# Designing a minibinder against PtsN

The target is the PTS IIA-like nitrogen-regulatory protein PtsN.

Target sequence: MITSNLLAEDRIICNADVTSKKRALEVISELFCNNSNEVLPSHKIFEALINREKLGSTGLGKGIAIPHARISEIDEAVAALVKLKTPVDYDAIDSKPVDILFALLVPEHYTDEHLQVLAELAETLSSEDLCSQIRSESCATPLHQILLNWKTGKQDE

Starting binder sequence: MSPRQRRRARRIAEEARLRRQRHALMGQYKASPESEYRRRDEFLEMIDLLLMRLAYLIIHAGDD

Backbone model:
């Protein structure tokens, strides 16, 4: 379940114009830095995201990636959503390019709650209906409302 | 059972197996002394990678 505490509207970019995985992660890092506290510079966020990618791509397939990293300077999980104008090569598990990046930073003292956030995000993004709505929307405000109102298991009837 | 139905059944079984494995690893992580930073980091990395495999299976559940 996505909450406004997890994903603020100012951490959403609907039409980012980048051409590489590296640039996408740099944009994400700058987005976290510009719209959160000033304790953590963007290059440190970027290095953390890149170091996580070295363990295995966070590109899950069907154009979706969940870049994430543990960060020592934060006390709560925070997310960012970046939709790319053009899909980029991401070394995703299904070898398809990525256009939806839902990034997550978690505190370094990982808890069950933070693992649950990551798992729930993956379940939410497994909805082809939701991803179609994300891809169709060009404005951050209505996209934010779509995400806040989305209920995981909505098709559970 | 069709080939598509068999692939779906195997995916569901693998998902259940991975969920059990993640639960067991989480238990090992919680039981590890906090002073053993390397071992705890290794458990967290393993849990993360299992979670990514589960996420892949969840996202591709509709392929079959």
């Amino acid at each position: 379940m996505i909450t406004s505490n997890l994903l603020a509207e100012d951490r959403i970019i609907c039409n980012a114009d980048v051409t590489s995985k590296k640039r996408a992660l740099e944009v994400i890092s700058e987005l976290f830095c510009n719209n959160s506290n000033e304790v953590l510079p963007s290059h440190k966020i970027f290095e953390a995201l890149i170091n996580r990618e070295k363990l295995g791509s966070t590109g899950l397939g069907k154009g979706i990636a969940i870049p994430h990293a543990r960060i020592s300077e934060i006390d709560e999980a925070v997310a960012a959503l970046v939709k790319l104008k053009t899909p980029v090569d991401y070394d995703a598990i299904d070898s398809k390019p990525v256009d939806i990046l839902f990034a997550l930073l978690v505190p370094e003292h990982y808890t069950d709650e933070h693992l649950q956030v990551l798992a729930e995000l993956a379940e939410t993004l497994s909805s082809e209906d939701l991803c179609s709505q994300i891809r169709s929307e060009s404005c951050a405000t209505p996209l934010h409302q779509i995400l806040l109102n989305w209920k995981t298991g909505k098709q559970d009837e | 059972m069709s080939p598509r139905q068999r692939r779906r059944a195997r995916r569901i079984a693998e998902e259940a197996r991975l969920r059990r494995q993640r639960h067991a690893l989480m238990g090992q992580y919680k039981a590890s002394p906090e002073s053993e930073y390397r071992r705890r980091d290794e458990f967290l990395e393993m849990i993360d990678l299992l979670l990514m495999r589960l996420a892949y299976l969840i996202i591709h559940a509709g392929d079959d």

Every structure and binding effect described here is computed, not measured.

## Step 1: M26Y, I47V and A55V

Against the target, the M26Y/I47V/A55V form is predicted to perform far worse than the starting design, which remains the parent. In the parent, M26 touches target D112 and L115, I47 also meets target L115, and A55 rests on target L60. The variant cannot be placed reliably on the target, so its contacts cannot tell us which replacement does the damage.

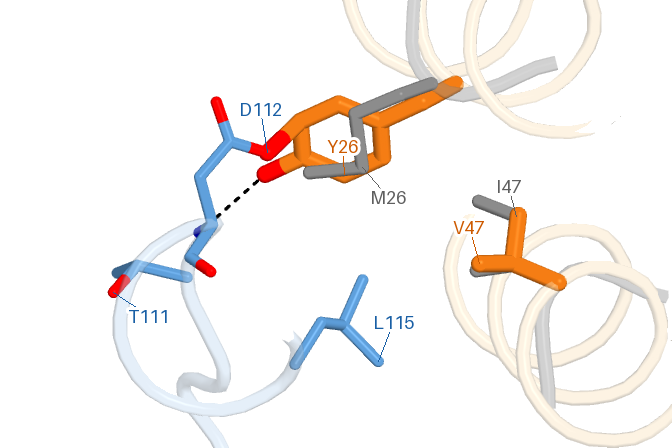
M26Y and I47V near target T111, D112 and L115, with old side chains in gray, new ones in orange and target residues in blue. These views use one predicted model apiece and draw its polar contacts as dashes; the text follows the consensus of the predictions, so the two can differ.

## Step 2: E36A and L44W

Predicted binding after E36A and L44W is reduced, and the parent stays. Binder position 36, in a loop, makes no lasting contact either way. On helix 2, W44 keeps the leucine's contacts with target R70 and Y110, reaches V106 and L115, and adds a backbone hydrogen bond to Y110. However, binder K30 loses its salt bridge to target D112, which may offset those gains.

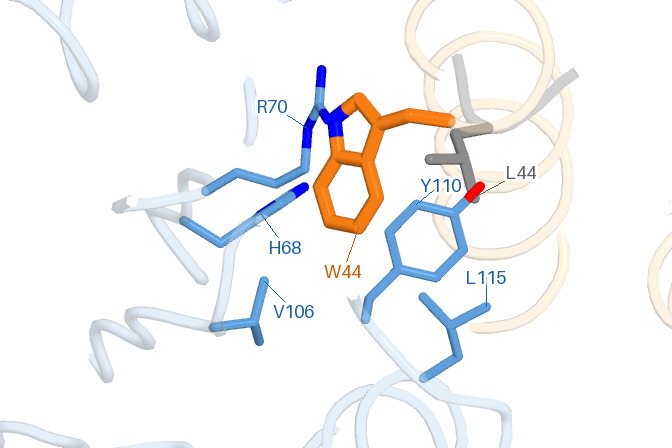
L44W among target R70, V106, Y110 and L115.

## Step 3: R22M

When you put R22M into the binder, predicted affinity rises, and this variant becomes the parent. R22, on helix 1, only grazes target A119, and M22 has no steady partner, so local contacts do not explain the gain. Elsewhere, binder I58 meets target A122, I59 meets target I64, and R8 pairs with target E157, while the backbone hydrogen bond from I59 to target K62 goes. The effect may be indirect, through how the binder sits.

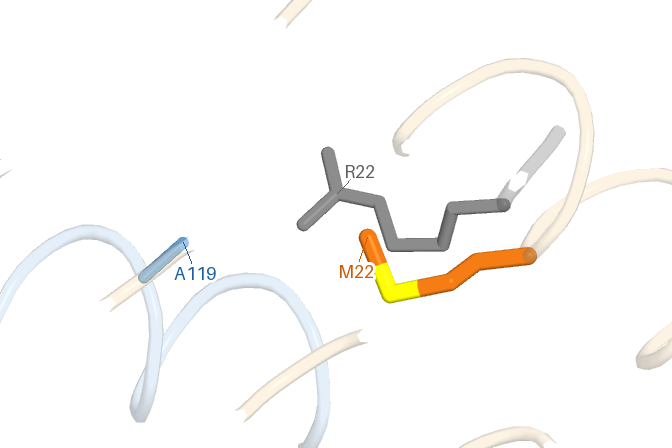
R22M beside target A119.

## Step 4: R8Y, A55F and I58Y

Versus the parent, the R8Y/A55F/I58Y variant is expected to be a much weaker binder, and it is dropped. Neutral Y8 gives up the salt bridge to target E157. F55 extends beyond target L60 to I66, L118 and A122, while Y58 keeps the isoleucine's neighbors, target A122 and E123. The new rings may crowd helix 2 against the target, but their effect cannot be separated from the lost charge pair.

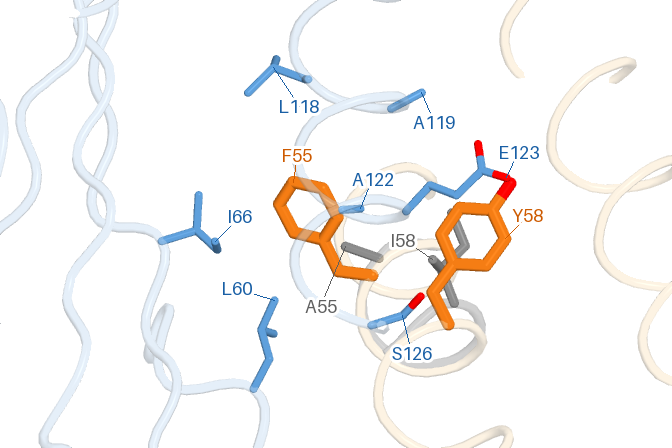
A55F and I58Y with target L60, I66, L118, A122 and E123.

## Step 5: M26I, L44W and E45D

With M26I, L44W and E45D, the modelled binder outperforms the parent, and all three are carried forward. Binder residue 26 shifts from target Y110 and L115 to T111 and D112. W44 stays against target R70 and trades Y110 for T111 and H114, while the shorter D45 still touches target L55. Binder Y29 and K30 also settle against target T111, although D41 loses its salt bridge to target R70.

L44W was also part of the losing variant in step 2. Its value may depend on its neighbors, or the accompanying replacements may decide both results.

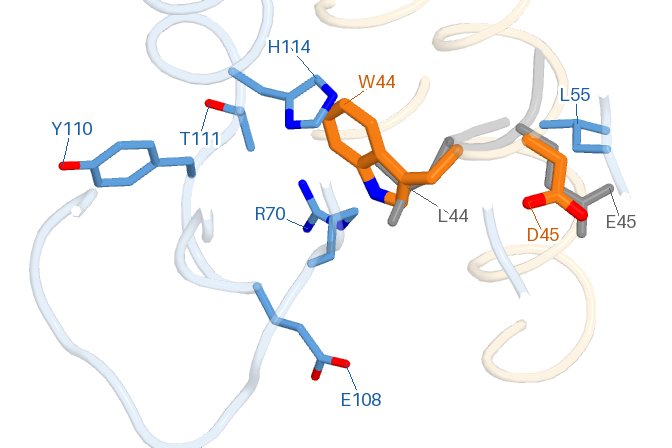
L44W and E45D with target L55, R70, T111 and H114.

## Step 6: H23Y and K30H

The H23Y/K30H form is computed to perform better against the target than the parent, and takes its place. On helix 1, Y23 lies against target L115, as the histidine did. H30 exchanges the lysine's salt bridge with target D112 for a hydrogen bond to T111. Nearby, target R70 gains a hydrogen bond with binder Y29 and recovers its salt bridge with binder D41, and W44 hydrogen-bonds to the backbone of target Y110. This polar network plausibly repays the lost charge pair, though neither replacement can be credited alone.

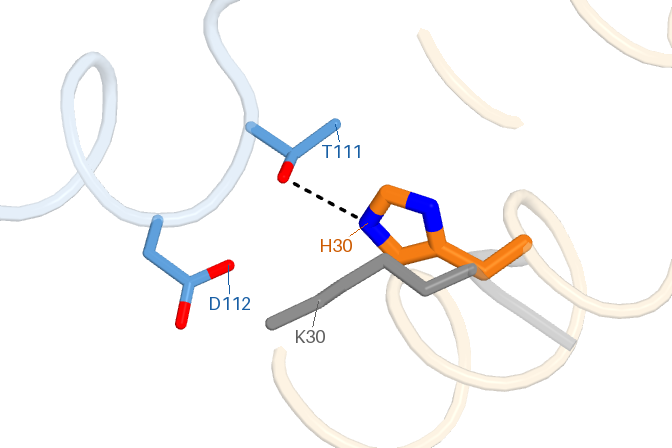
K30H beside target T111 and D112.

## Step 7: I59F

After I59F, predicted binding is sharply reduced, so the parent keeps its isoleucine. Near the end of helix 2, I59 fits against the nonpolar target residues L60, I64 and A122. F59 touches these plus target G61, K62, L125 and S126, yet far away binder M22 leaves target L115 and Y29 loses its hydrogen bond to target R70. The larger ring may shift the whole binder: more contact at one position need not make a better interface.

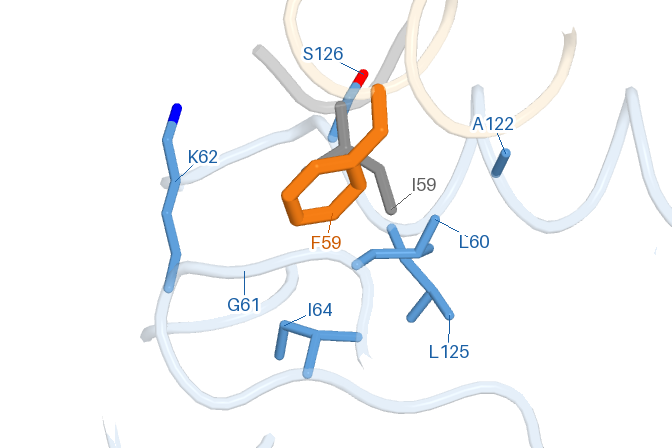
I59F among target L60, K62, I64, A122, L125 and S126.

## Step 8: I26M and W44Y

Put I26M and W44Y into the binder and predicted affinity falls steeply; neither is kept. M26 touches target D112 and L115 but leaves T111. Y44 retains only target R70, giving up V106, H114 and the hydrogen bond to the Y110 backbone. Tyrosine may lack the breadth and the suitably placed hydrogen-bond donor of tryptophan, although I26M could share the blame.

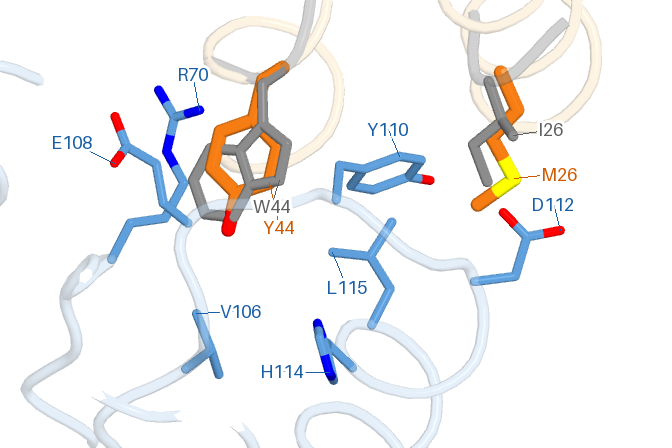
W44Y and I26M with target R70, V106, Y110, D112, H114 and L115.

## Step 9: D41W, M52L and H60Y

Compared with the parent, the D41W/M52L/H60Y variant is predicted to be by far the weaker binder, and is set aside. W41 loses the salt bridge to target R70 and finds no stable partner. Flexible M52 spans target T58, L60, H68 and L118, whereas branched L52 reaches only T58. Y60 swaps a hydrogen bond to the backbone of target L60 for one to target D94. The lost charge and the thinner packing are both plausible causes.

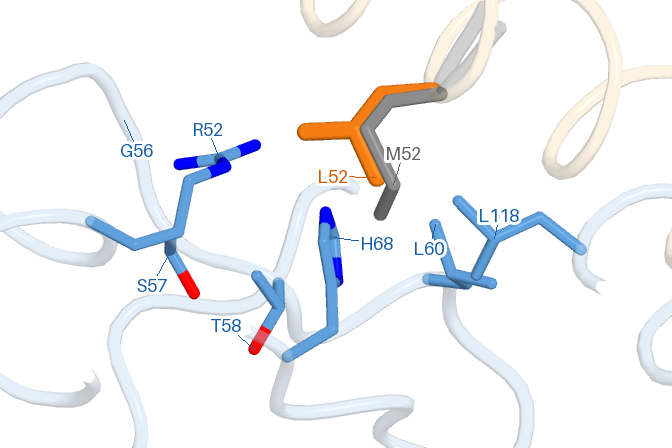
M52L with target T58, L60, H68 and L118.

## Step 10: W44Y, L49R and H60Y

Carrying W44Y, L49R and H60Y, the binder is computed to underperform the parent by a wide margin, so the parent stands. Y44 touches target R70 and Y110 but misses V106 and H114. R49 only brushes target L55, where leucine offered a matching nonpolar surface. Y60 again hydrogen-bonds to target D94, which apparently cannot make up for the other changes, including binder Y23 and I26 parting from their target neighbors.

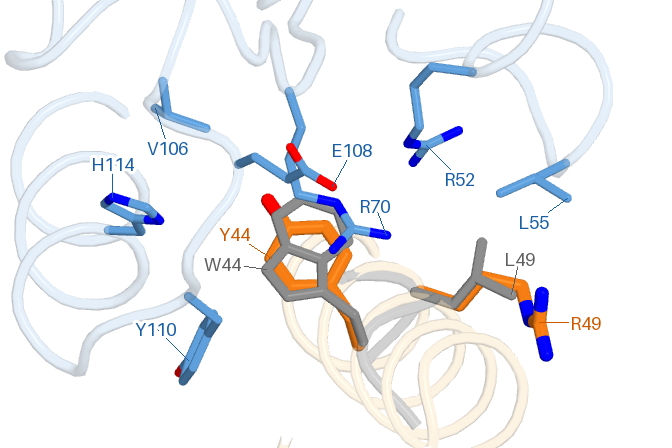
W44Y and L49R with target L55, R70, V106, Y110 and H114.

## Step 11: I26M, D41N and W44L

Against the target, the I26M/D41N/W44L form is expected to perform worse than the parent, and goes no further. M26 moves from target T111 and D112 to Y110 and L115. Neutral N41 holds target R70 by a hydrogen bond in place of a salt bridge, while binder D45 takes up the charge pairing. L44 meets target R70 and Y110, but its side chain cannot donate a hydrogen bond. Binder Y29 and H30 also release target T111, suggesting that this whole region loosens.

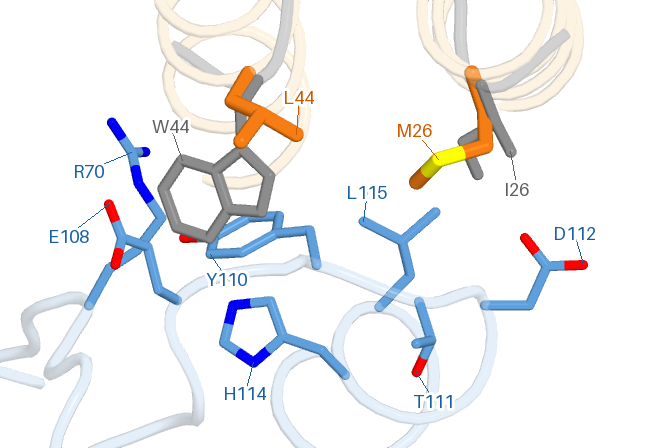
W44L and I26M with target R70, Y110, T111, D112, H114 and L115.

## Step 12: Y23H, H30K and W44L

Modelled binding after Y23H, H30K and W44L is greatly reduced, and the parent is unchanged. All three restore starting residues. H23 loses touch with target L115, K30 pairs with target D112 instead of bonding to T111, and L44 contacts only target R70. Binder Y29 and D41 both lose their bonds to that arginine. The likely cost is the network formed in step 6, which a new salt bridge from binder D45 to target R70 does not seem to replace.

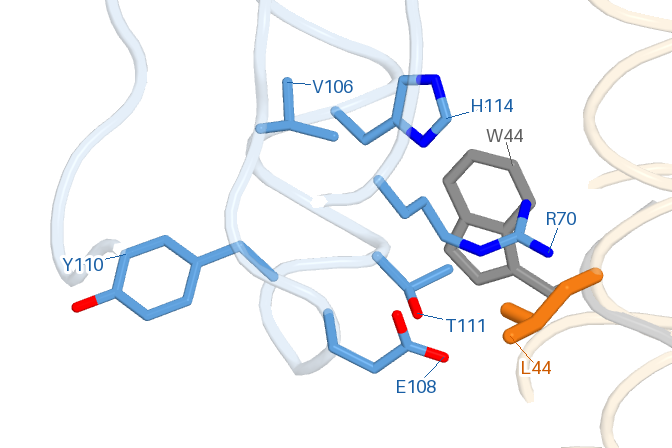
W44L near target R70, V106, Y110, T111 and H114.

## Step 13: A55L

When you introduce A55L, computed affinity falls, so alanine stays. A55 touches only target L60; leucine also reaches L118 and A122. Meanwhile, binder Y29 detaches from target R70 and T111, and I26 from target D112. The valine and phenylalanine tried here came with other replacements, but this step isolates the position. All three results fit the inference that a small side chain lets helix 2 sit close.

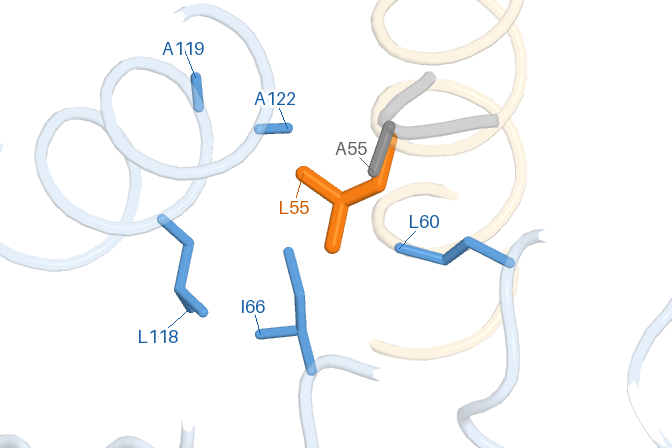
A55L facing target L60, L118 and A122.

## Step 14: Y29H, D41A and Y56D

Versus the parent, the Y29H/D41A/Y56D variant is predicted to bind far more weakly, and is discarded. In the parent, Y29 and D41 both hold target R70, and Y56 covers target L60 and I93. No dependable bound arrangement emerges for the variant. Removing the arginine's partners and placing a charge by a nonpolar patch could each hurt, but this is inferred from the old contacts alone.

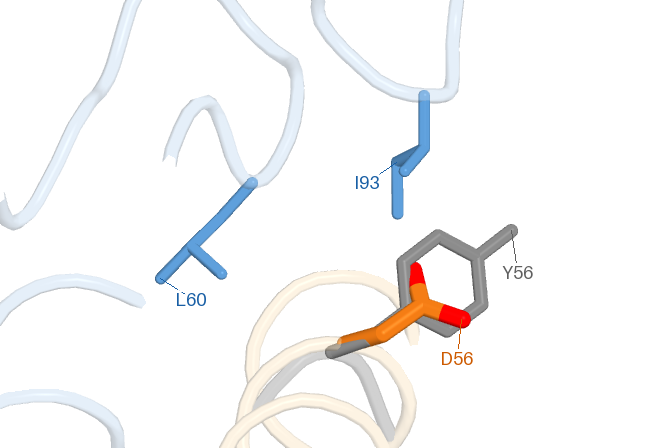
Y56D beside target L60 and I93.

## Step 15: Y56V

With Y56V, the modelled binder performs about as well as the parent, which is retained. On helix 2, valine touches target L60 and I93 just as tyrosine does. Nearby, binder I59 leaves target I64 for K62, L125 and S126. Position 56 appears to need neither the ring nor the hydroxyl to cover this hydrophobic patch.

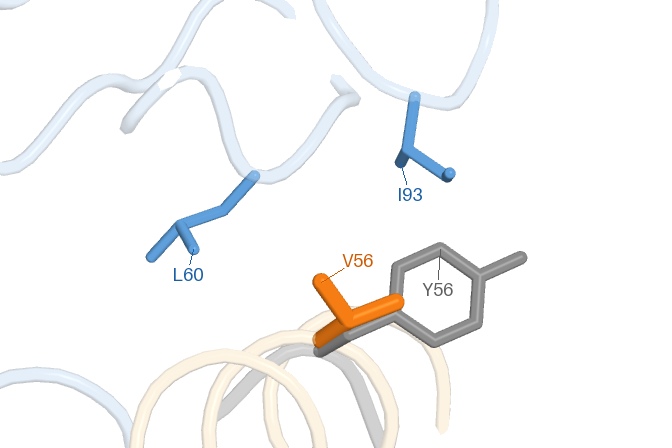
Y56V beside target L60 and I93.

## Step 16: L54I and Y56M

The L54I/Y56M form is predicted to perform far worse against the target than the parent, and is not adopted. L54 only skims target A119, I54 has no steady contact, and M56 still meets target L60 and I93. These local differences do not explain so large a drop. Farther off, binder I26 loses target T111 and D112, and Y29 its hydrogen bond to target R70, so either replacement may act through the binder's overall fit.

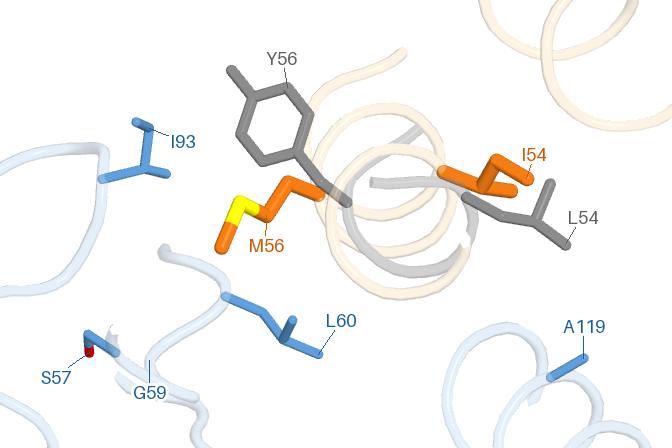
Y56M and L54I with target L60, I93 and A119.

## Step 17: Y29H and D41E

After Y29H and D41E, expected binding is much reduced, and the parent stays. H29 reaches neither target R70 nor T111. E41 keeps the negative charge but, one carbon longer, hardly meets target R70. The hydrogen bonds from binder H30 to target T111 and from W44 to the target Y110 backbone also disappear. This region seems to depend on geometry as well as charge.

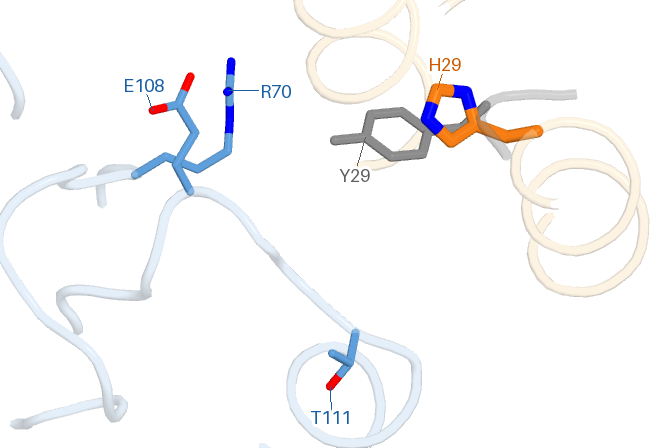
Y29H near target R70, E108 and T111.

## The resulting design

The best design overall is the one from step 6. It carries R22M, H23Y, M26I, K30H, L44W and E45D, and is predicted to bind far better than the start, with a confidently modelled interface.

Final binder sequence: MSPRQRRRARRIAEEARLRRQMYALIGQYHASPESEYRRRDEFWDMIDLLLMRLAYLIIHAGDD

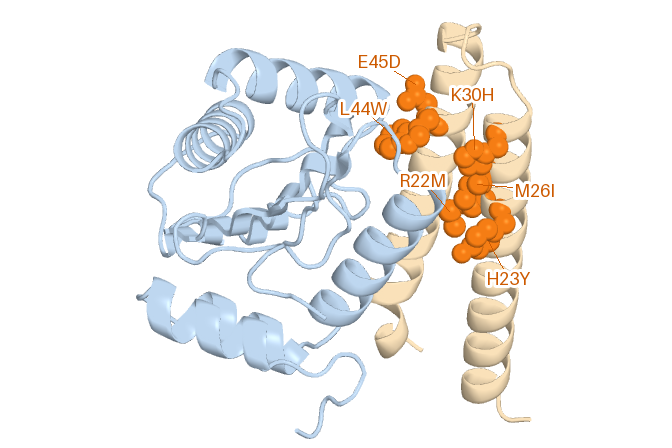
The whole final complex, with the target in pale blue, the binder in pale orange and side chains that differ from the start as orange spheres.

## What PtsN wants from a binder

The predictions favor a closely fitted polar network around target R70 and T111. Binder D41 supplies a short acidic side chain and Y29 a hydrogen-bonding ring for the arginine, while I26 and H30 meet the threonine. Binder W44 lays a broad ring against target R70, V106 and H114 and bonds to the Y110 backbone. These preferences come from combined replacements, so they are best read as a set.

Along helix 2, the favored design keeps acidic D48 against target R52, H68 and H114, and just past it D63 against target K62, though neither was varied. Much of the rest is nonpolar: binder L49 on target L55, L51 and flexible M52 on target L118, I58 on target A122, and small A55 and aliphatic I59 on target L60. Binder position 56 accepts tyrosine or valine. On helix 1, methionine is favored over arginine at 22, where it joins Y23 on target L115.

The predictions most directly disfavor extra bulk at binder positions 55 and 59, where added local contact comes with losses elsewhere. They also disfavor the combinations that replace Y29, D41 or W44, or that put a charge at binder position 49 or 56.